The target is an HPt domain-containing protein from Gammaproteobacteria, and the binder is a nanobody.

Target sequence: MMESSEQRIAALFKSYRDDLPVRIHDLESKWEELKRGWNLPCAAEFDIACHNIAGSAPTFDLPEIGEAARVVERDIKALINGEADFNSAKVNEIDVKMHALRNSLKSSLG

Starting nanobody, the first current lead: QVQLQESGGGLVQPGGSLRLSCAASGTAISKLSMGWYRQAPGKERELVASILRSGITTYAESVEGRFTISRDNVKNTLYLQMNSLKPEDTAMYYCRDLLRESWGQGTQVTVSS

This is the structural model for those sequences.
Amino acid sequence: MMESSEQRIAALFKSYRDDLPVRIHDLESKWEELKRGWNLPCAAEFDIACHNIAGSAPTFDLPEIGEAARVVERDIKALINGEADFNSAKVNEIDVKMHALRNSLKSSLG
Amino acid sequence: QVQLQESGGGLVQPGGSLRLSCAASGTAISKLSMGWYRQAPGKERELVASILRSGITTYAESVEGRFTISRDNVKNTLYLQMNSLKPEDTAMYYCRDLLRESWGQGTQVTVSS
């Protein structure tokens, strides 16, 4: 059976929304690893994951999630670039922003 | 382009309350994801409260239950209501657009008996 263009687009939106909790959980796991020990390979993966959510979520009608991810991405990028130090204040700041991202997911999907 | 001005700080006894204000100009505050930061002498600046454009609020553990971030879109002003103040809340407080780097002069909060 051939799907209409409208049906295909709706399926893409549903697939994106269904995948987001897994993507955000994976992001949270990377953040926990970084808190146990800063390392550039994991930080780069975290940055890429944040960037991808920040860029794609608005296109799938989830601009609030996109903005929350952008707020986190800005901080991790500053750490990677040496523009900020990885210390307890920065860890607490990113924790607050990660909780805001989780809350945005719950508000948008739930 | 957006300009932020903090006010409302002062000297208060432990257990007291203060409300900080952050007047915004140059853009509507409803279009910004905003945060309140504080910096005590000899310490790093720390984020204590945030409000996203969506209205979702999130707090640092050290202030949760005592501080409330809010905004008034008509007055174009961000607020931080601080209750049950403690000496460790003594700091210079700053508001900030979470996606920008600029910092203002801040407003001093001193909690002392």
């Amino acid at each position: 059976m051939m799907e209409s263009s409208e049906q295909r687009i709706a399926a893409l939106f549903k697939s994106y929304r269904d995948d987001l909790p897994v993507r955000i959980h994976d992001l949270e796991s990377k953040w926990e690893e970084l808190k146990r020990g800063w390392n550039l390979p994991c930080a780069a993966e975290f940055d890429i994951a944040c960037h991808n959510i920040a860029g794609s979520a608005p296109t799938f009608d989830l601009p609030e999630i996109g903005e929350a991810a952008r707020v986190v991405e800005r901080d991790i990028k500053a750490l990677i670039n040496g523009e900020a130090d990885f210390n307890s204040a920065k860890v607490n700041e990113i924790d607050v922003k990660m909780h805001a991202l989780r809350n945005s997911l719950k508000s948008s999907l739930g | 382009q957006v300009q932020l001005q903090e006010s409302g700080g002062g000297l208060v006894q432990p257990g007291g309350s203060l409300r900080l204000s952050c007047a915004a100009s140059g853009t509507a505050i409803s279009k910004l994801s905003m945060g309140w930061y504080r910096q005590a002498p000899g310490k790093e600046r720390e984020l204590v409260a945030s409000i996203l454009r969506s209205g979702i609020t999130t707090y640092a553990e050290s202030v949760e239950g005592r501080f409330t971030i809010s905004r008034d879109n008509v007055k174009n002003t961000l607020y931080l209501q601080m209750n049950s103040l403690k000496p460790e809340d003594t700091a210079m407080y700053y508001c900030r657009d979470l996606l920008r780097e600029s910092w203002g002069q801040g407003t001093q909060v001193t909690v002392s008996s």

Everything said here about structure or binding comes from computational prediction, not from measurement. Residue numbers simply count along each chain as shown, so they don't follow the usual antibody numbering schemes.

The first candidate carries tyrosine 59 to phenylalanine, at the end of the binder's CDR2. Predicted affinity is about level with the current lead, which stays in place. Tyr59 only grazes the target's Val96, and Phe59 does the same. The mutation removes a hydroxyl and keeps the aromatic ring. Since that hydroxyl makes no listed contact with the target, its loss probably costs little at the interface.

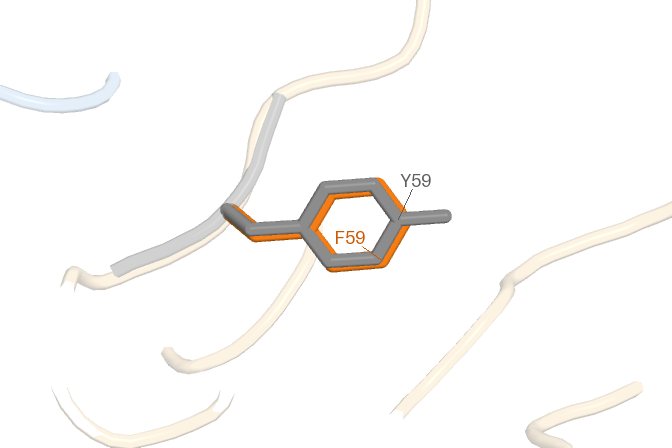
Close-up of tyrosine 59 to phenylalanine, with the old side chain in gray and the new one in orange; no target residue is close enough to be drawn. Dashes in these pictures mark polar contacts in a single prediction; the text counts only contacts that most of the models share.

Next comes serine 54 to threonine, also in CDR2. This is a large predicted loss, so the current lead is kept. Ser54 sits against the target's Glu64. With Thr54 the model no longer settles on a trustworthy placement of the binder, so there are no new contacts to compare. Threonine keeps the hydroxyl but adds a methyl group, and a likely reading is that this spot has little room for the extra bulk.

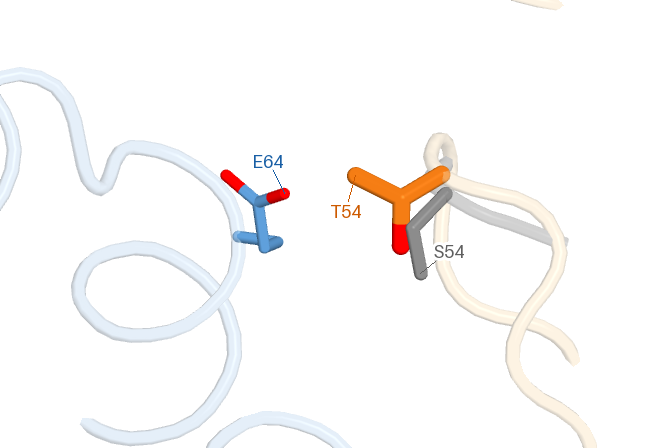
Close-up of serine 54 to threonine, with the target's Glu64.

Leucine 98 to tryptophan moves to the binder's CDR3, and the candidate falls far behind the current lead in the prediction. It is not carried forward. Leu98 rests on the target's Val71. Trp98 still reaches Val71 and adds Lys97 and Ala100, so on contacts alone it looks like an improvement. The score disagrees strongly. Tryptophan is much larger than leucine, and the cost of fitting it in may outweigh the added contacts, though the contact list doesn't show this directly.

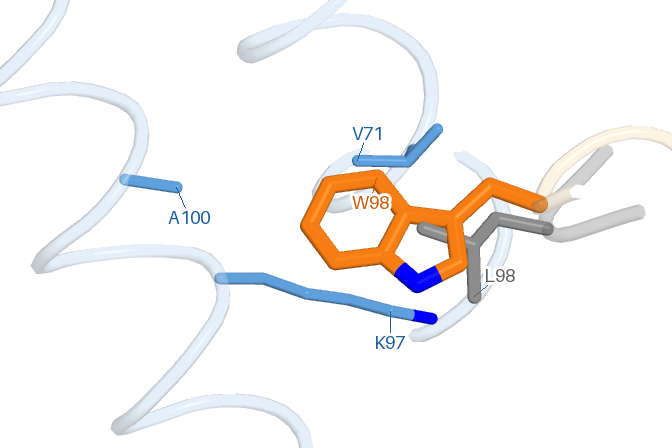
Close-up of leucine 98 to tryptophan, with the target's Val71, Lys97 and Ala100.

The mutation arginine 53 to histidine, in CDR2, gives weaker predicted binding, and the current lead stands. Arg53 packs against the target's Glu67 and forms a salt bridge with it. His53 keeps the packing and hydrogen-bonds to Glu67 through both its side chain and its backbone, but the salt bridge is gone. Elsewhere, the binder's Leu52 gains contact with Glu67, while Ile56 loses Asn103. Histidine is mostly uncharged at neutral pH, so the likely cost is a full positive charge facing an acidic residue.

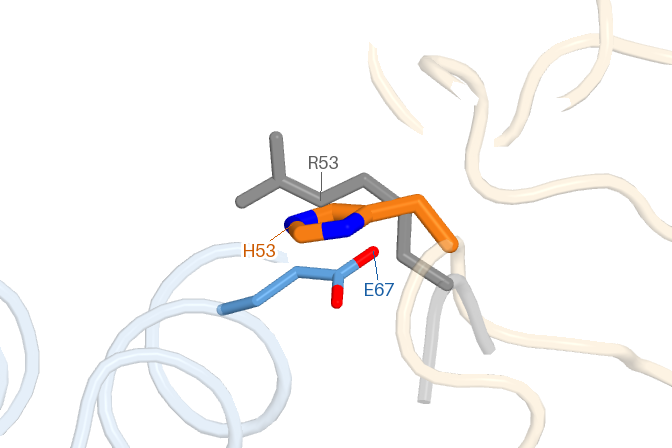
Close-up of arginine 53 to histidine, with the target's Glu67.

Arginine 96 to isoleucine, at the start of CDR3, is far inferior by the score, so the current lead doesn't change. This one is a useful warning. Arg96 lies near the target's Arg74, two positive charges close together, and removing one of them might be expected to help. Instead, the model loses confidence in how the Ile96 version docks at all. The listed contacts don't explain why arginine is needed here.

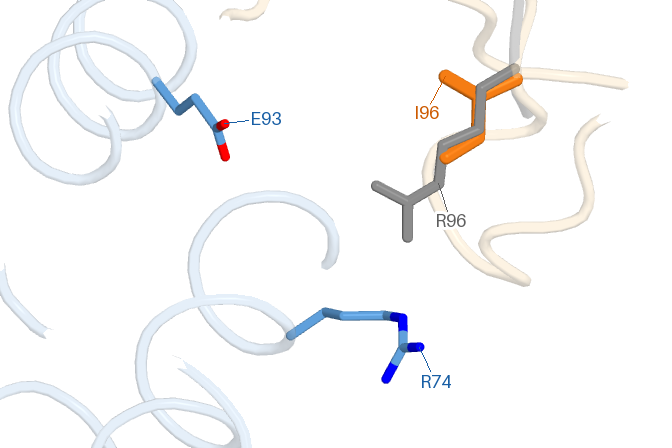
Close-up of arginine 96 to isoleucine, with the target's Arg74 and Glu93.

With glutamate 101 to aspartate, late in CDR3, the candidate comes out ahead in the prediction and becomes the current lead. Glu101 packs against the target's Arg74 and forms a salt bridge with it. Asp101 gives up the packing but keeps the salt bridge. Both side chains are negative, and aspartate is one carbon shorter. The result suggests that the charge pairing matters more here than the extra side-chain contact.

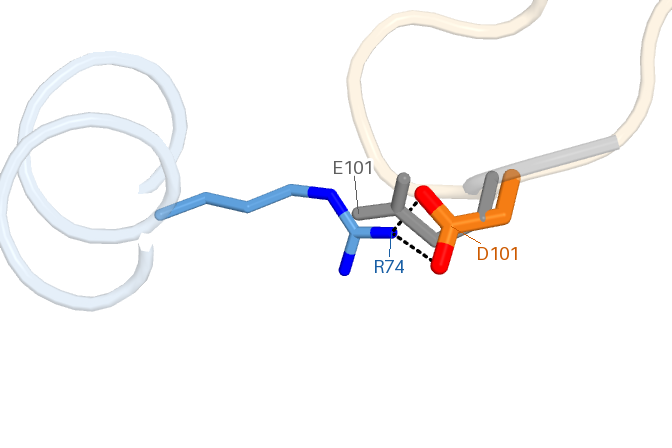
Close-up of glutamate 101 to aspartate, with the target's Arg74.

Leucine 99 to isoleucine, in CDR3 and now on the Asp101 background, brings a large predicted loss, and the lead is retained. Leu99 packs on the target's Arg70 and Val71, and its backbone hydrogen-bonds to Arg74. Ile99 keeps all of that and adds Glu67. Around it, Ser33 touches Glu67, Tyr37 hydrogen-bonds to Lys97 and Arg96 forms a salt bridge with Glu93, while Arg53 loses its packing on Glu67. That is mostly a list of gains, so the contacts don't account for the drop.

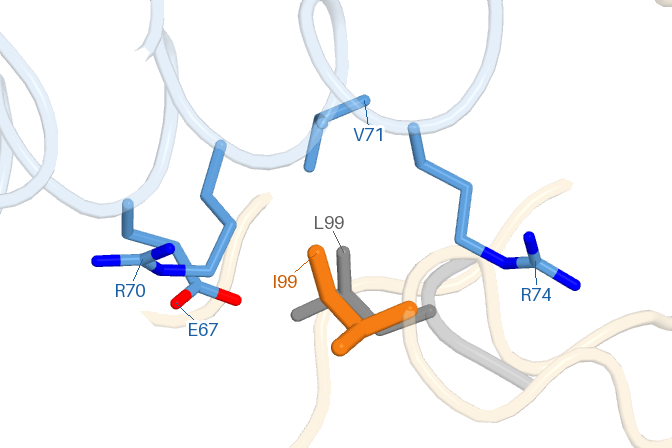
Close-up of leucine 99 to isoleucine, with the target's Glu67, Arg70, Val71 and Arg74.

Threonine 58 to isoleucine, in CDR2, is another candidate with much lower predicted affinity, and it is set aside. Thr58 packs among the target's Val96, His99 and Ala100. With Ile58 the predicted complex has no dependable arrangement. Isoleucine is larger than threonine and has no hydroxyl, so either the added size or the lost polarity could be to blame. This mutation can't separate the two.

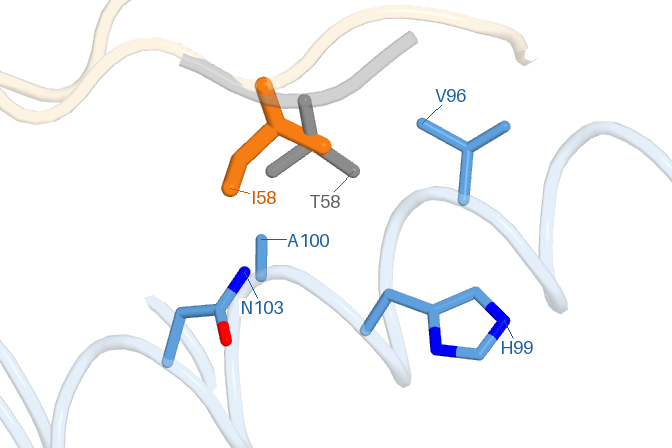
Close-up of threonine 58 to isoleucine, with the target's Val96, His99, Ala100 and Asn103.

Serine 54 to aspartate returns to the CDR2 position beside the target's Glu64. Predicted binding is far weaker, and the current lead holds. As with Thr54, the model can't place this version reliably. Aspartate is bigger than serine and also brings a negative charge next to an acidic glutamate, so repulsion is a plausible contributor here.

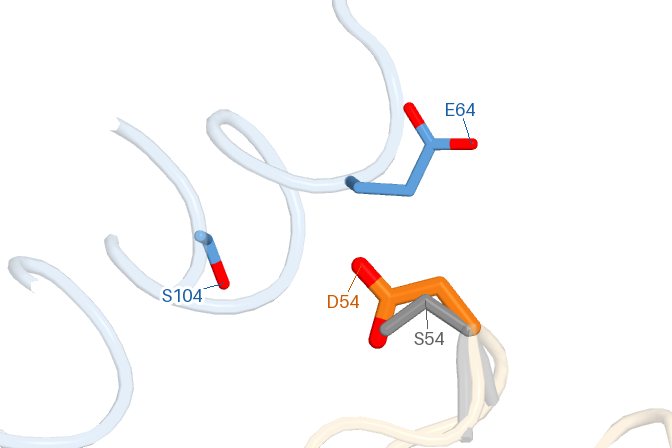
Close-up of serine 54 to aspartate, the variant laid onto the earlier design's pose, with the target's Glu64 and Ser104.

Tyrosine 59 to serine makes a much bigger change than the earlier phenylalanine, since it removes the whole aromatic ring. Even so, the prediction barely moves, and the lead remains as it was. Ser59, like Tyr59, makes only marginal contact with the target's Val96. A position that contributes so little contact probably has little to lose when its side chain shrinks.

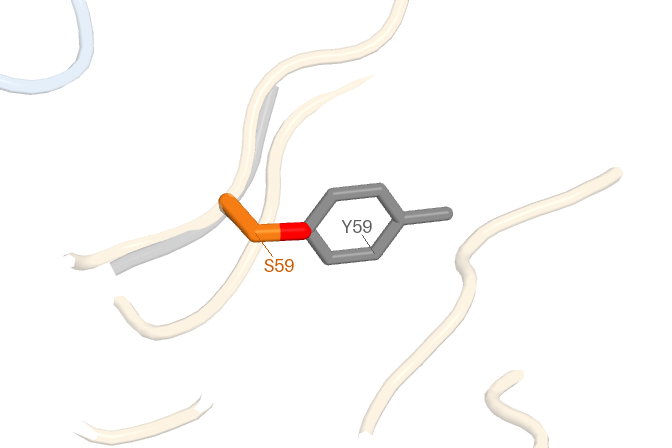
Close-up of tyrosine 59 to serine; no target residue is close enough to be drawn.

Leucine 98 to methionine, in CDR3, comes out roughly even with the current lead and doesn't replace it. The firm packing of Leu98 on the target's Val71 becomes a looser brush against Val71, Arg74 and Lys97, and the binder's Arg96 now sits near the like-charged Lys97. Methionine is hydrophobic and close to leucine in size, which may be why the swap is tolerated where tryptophan isn't.

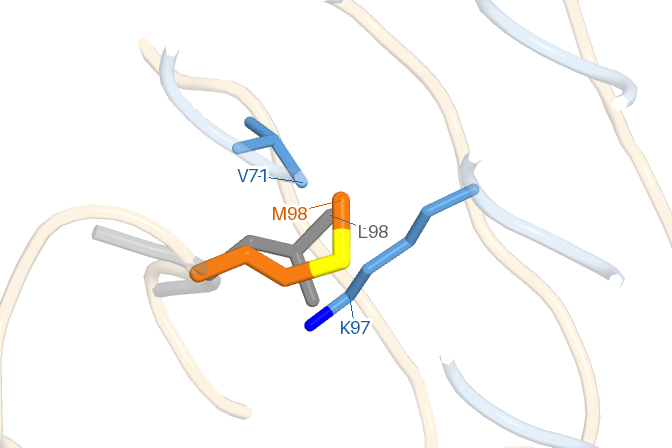
Close-up of leucine 98 to methionine, with the target's Val71 and Lys97.

Tyrosine 59 to phenylalanine appears again, this time with Asp101 in the background. The outcome is again a near tie, and the current lead carries on. Both side chains make the same slight contact with the target's Val96. The mutation looks as neutral here as it does with Glu101, which fits a residue at the margin of the interface.

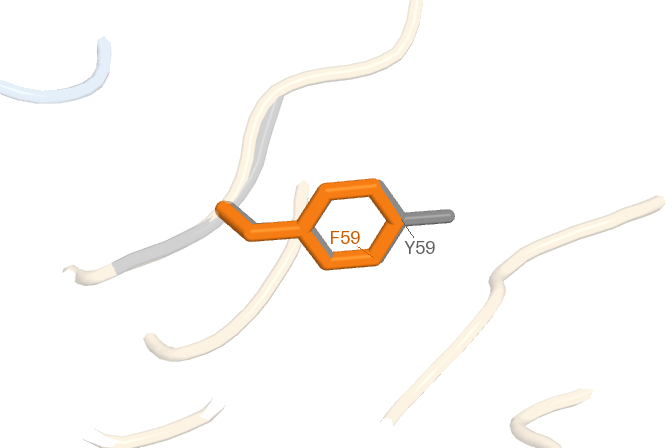
Close-up of tyrosine 59 to phenylalanine on the Asp101 background; no target residue is close enough to be drawn.

Threonine 58 to serine, in CDR2, yields a predicted gain, and this candidate becomes the current lead. Ser58 keeps the packing of Thr58 on the target's Val96, His99 and Ala100, and its side chain now hydrogen-bonds to the backbone of Val96. Next door, the backbone of Thr57 picks up a hydrogen bond to Asn103. Serine is smaller than threonine but keeps the hydroxyl, so a compact polar side chain seems to suit this spot.

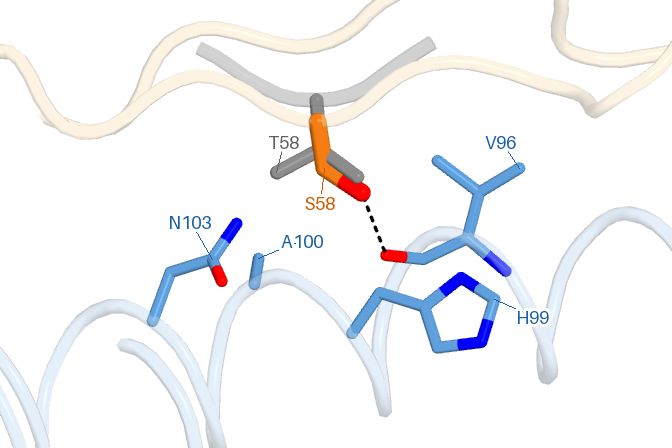
Close-up of threonine 58 to serine, with the target's Val96, His99, Ala100 and Asn103.

Isoleucine 56 to methionine, in CDR2, is far behind in the prediction, so the lead with Ser58 and Asp101 is kept. Ile56 packs on the target's Asn103. Met56 packs on Asn103 and also on Ser104, so the visible contacts grow while the score drops sharply. Both residues are hydrophobic, and nothing in the contacts explains the size of the loss.

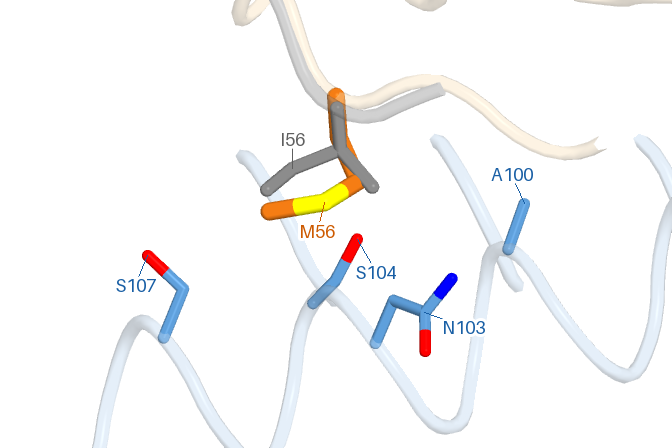
Close-up of isoleucine 56 to methionine, with the target's Ala100, Asn103, Ser104 and Ser107.

Leucine 52 to valine, again in CDR2, causes a severe predicted loss, and the current lead is unchanged. Leu52 packs on the target's Ala68 and Ala100. With Val52 the model finds no binding arrangement it can stand behind. Valine is also hydrophobic but smaller, so the likely problem is that it fills less of the space between the binder and these two alanines.

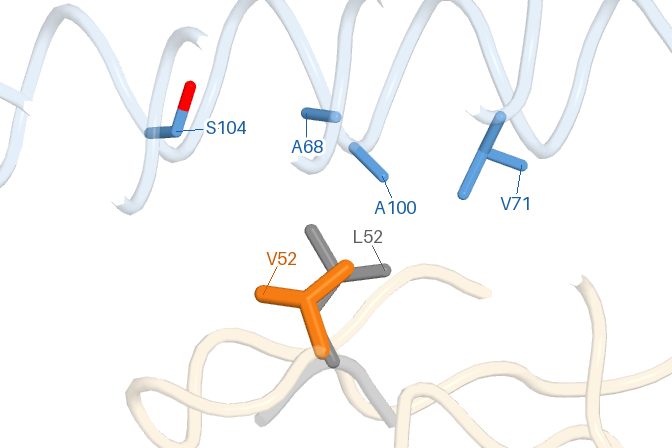
Close-up of leucine 52 to valine, with the target's Ala68, Val71, Ala100 and Ser104.

Leucine 98 to threonine is inferior by the score, though not as drastically as tryptophan at the same position, and it is dropped. Thr98 has no lasting contact with the target, whereas Leu98 packs on Val71. The neighbouring Leu99 also loses its packing on Arg70 and Val71, and Leu52 trades Ala100 for Glu67. A backbone hydrogen bond from Ser54 to Glu67 and a new Ile56 contact with Ser104 don't make up the difference. Threonine is smaller and more polar than leucine, a poor match for hydrophobic Val71.

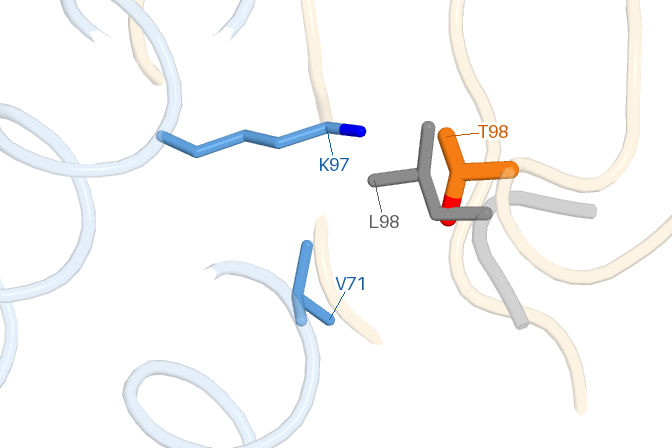
Close-up of leucine 98 to threonine, with the target's Val71 and Lys97.

Leucine 99 to methionine, in CDR3, is superior by the score and takes over as the current lead. Met99 stays packed on the target's Val71, swaps Arg70 for Arg74, and keeps its backbone hydrogen bond to Arg74. In CDR2, Leu52 gives up Ala100 and gains Glu67, while Ile56 gains Ala100 and Ser104. Methionine is hydrophobic like leucine but unbranched, which may help it lie along both Val71 and Arg74.

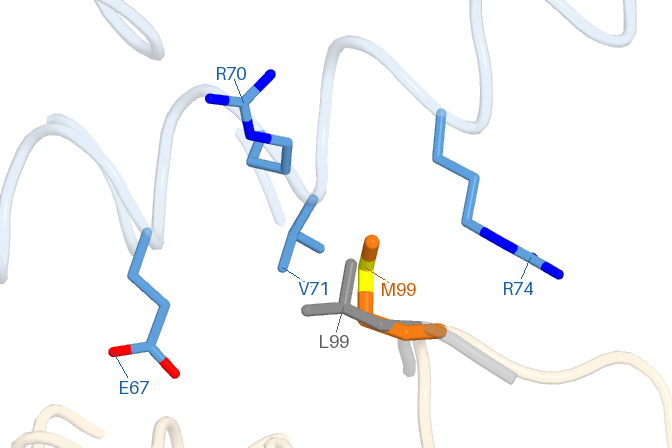
Close-up of leucine 99 to methionine, with the target's Glu67, Arg70, Val71 and Arg74.

That last candidate is the overall best. It combines Ser58, Met99 and Asp101, and its predicted affinity is far higher than the starting design's, with a confidently modelled interface.

Final nanobody: QVQLQESGGGLVQPGGSLRLSCAASGTAISKLSMGWYRQAPGKERELVASILRSGITSYAESVEGRFTISRDNVKNTLYLQMNSLKPEDTAMYYCRDLMRDSWGQGTQVTVSS

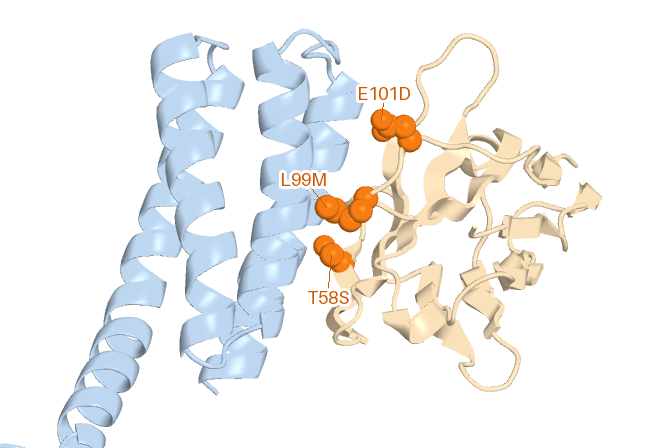
The whole final complex, with the target in pale blue, the binder in pale orange, and the side chains that differ from the start as orange spheres.

So what does this target want from a binder? The predictions favor matching its charges first. Its Glu67 calls for a positive side chain, and Arg53 serves better than histidine. Its Arg74 calls for a negative one at position 101, where the shorter aspartate beats glutamate. Keep Arg96 too: its isoleucine replacement does very badly, even though the contacts don't say why.

Between those charges, the target offers a hydrophobic strip around Ala68, Val71 and Ala100. Position 52 wants leucine rather than the smaller valine. Position 98 accepts leucine or methionine, but not bulky tryptophan or polar threonine. Position 99 favors methionine over leucine, and isoleucine is much worse. Position 56 should stay isoleucine, since methionine loses heavily there for reasons that remain unclear.

In CDR2, small and polar is the safer choice. Serine is the best residue tried at position 58, ahead of threonine and far ahead of isoleucine. Serine at 54 shouldn't be exchanged for threonine or aspartate, and a negative charge beside the target's Glu64 looks especially unwise. Position 59 tolerates both phenylalanine and serine, so it is a poor place to look for affinity but possibly a useful one for tuning other properties. Ser33, Tyr37, Glu44 and Leu47 also touch the target in the final model, but no mutation tests them, so their importance is open.

The broader lesson is to be wary of counting contacts. Trp98, Ile99 and Met56 all add contacts and all fall far behind in the prediction, while Asp101 loses some and comes out ahead.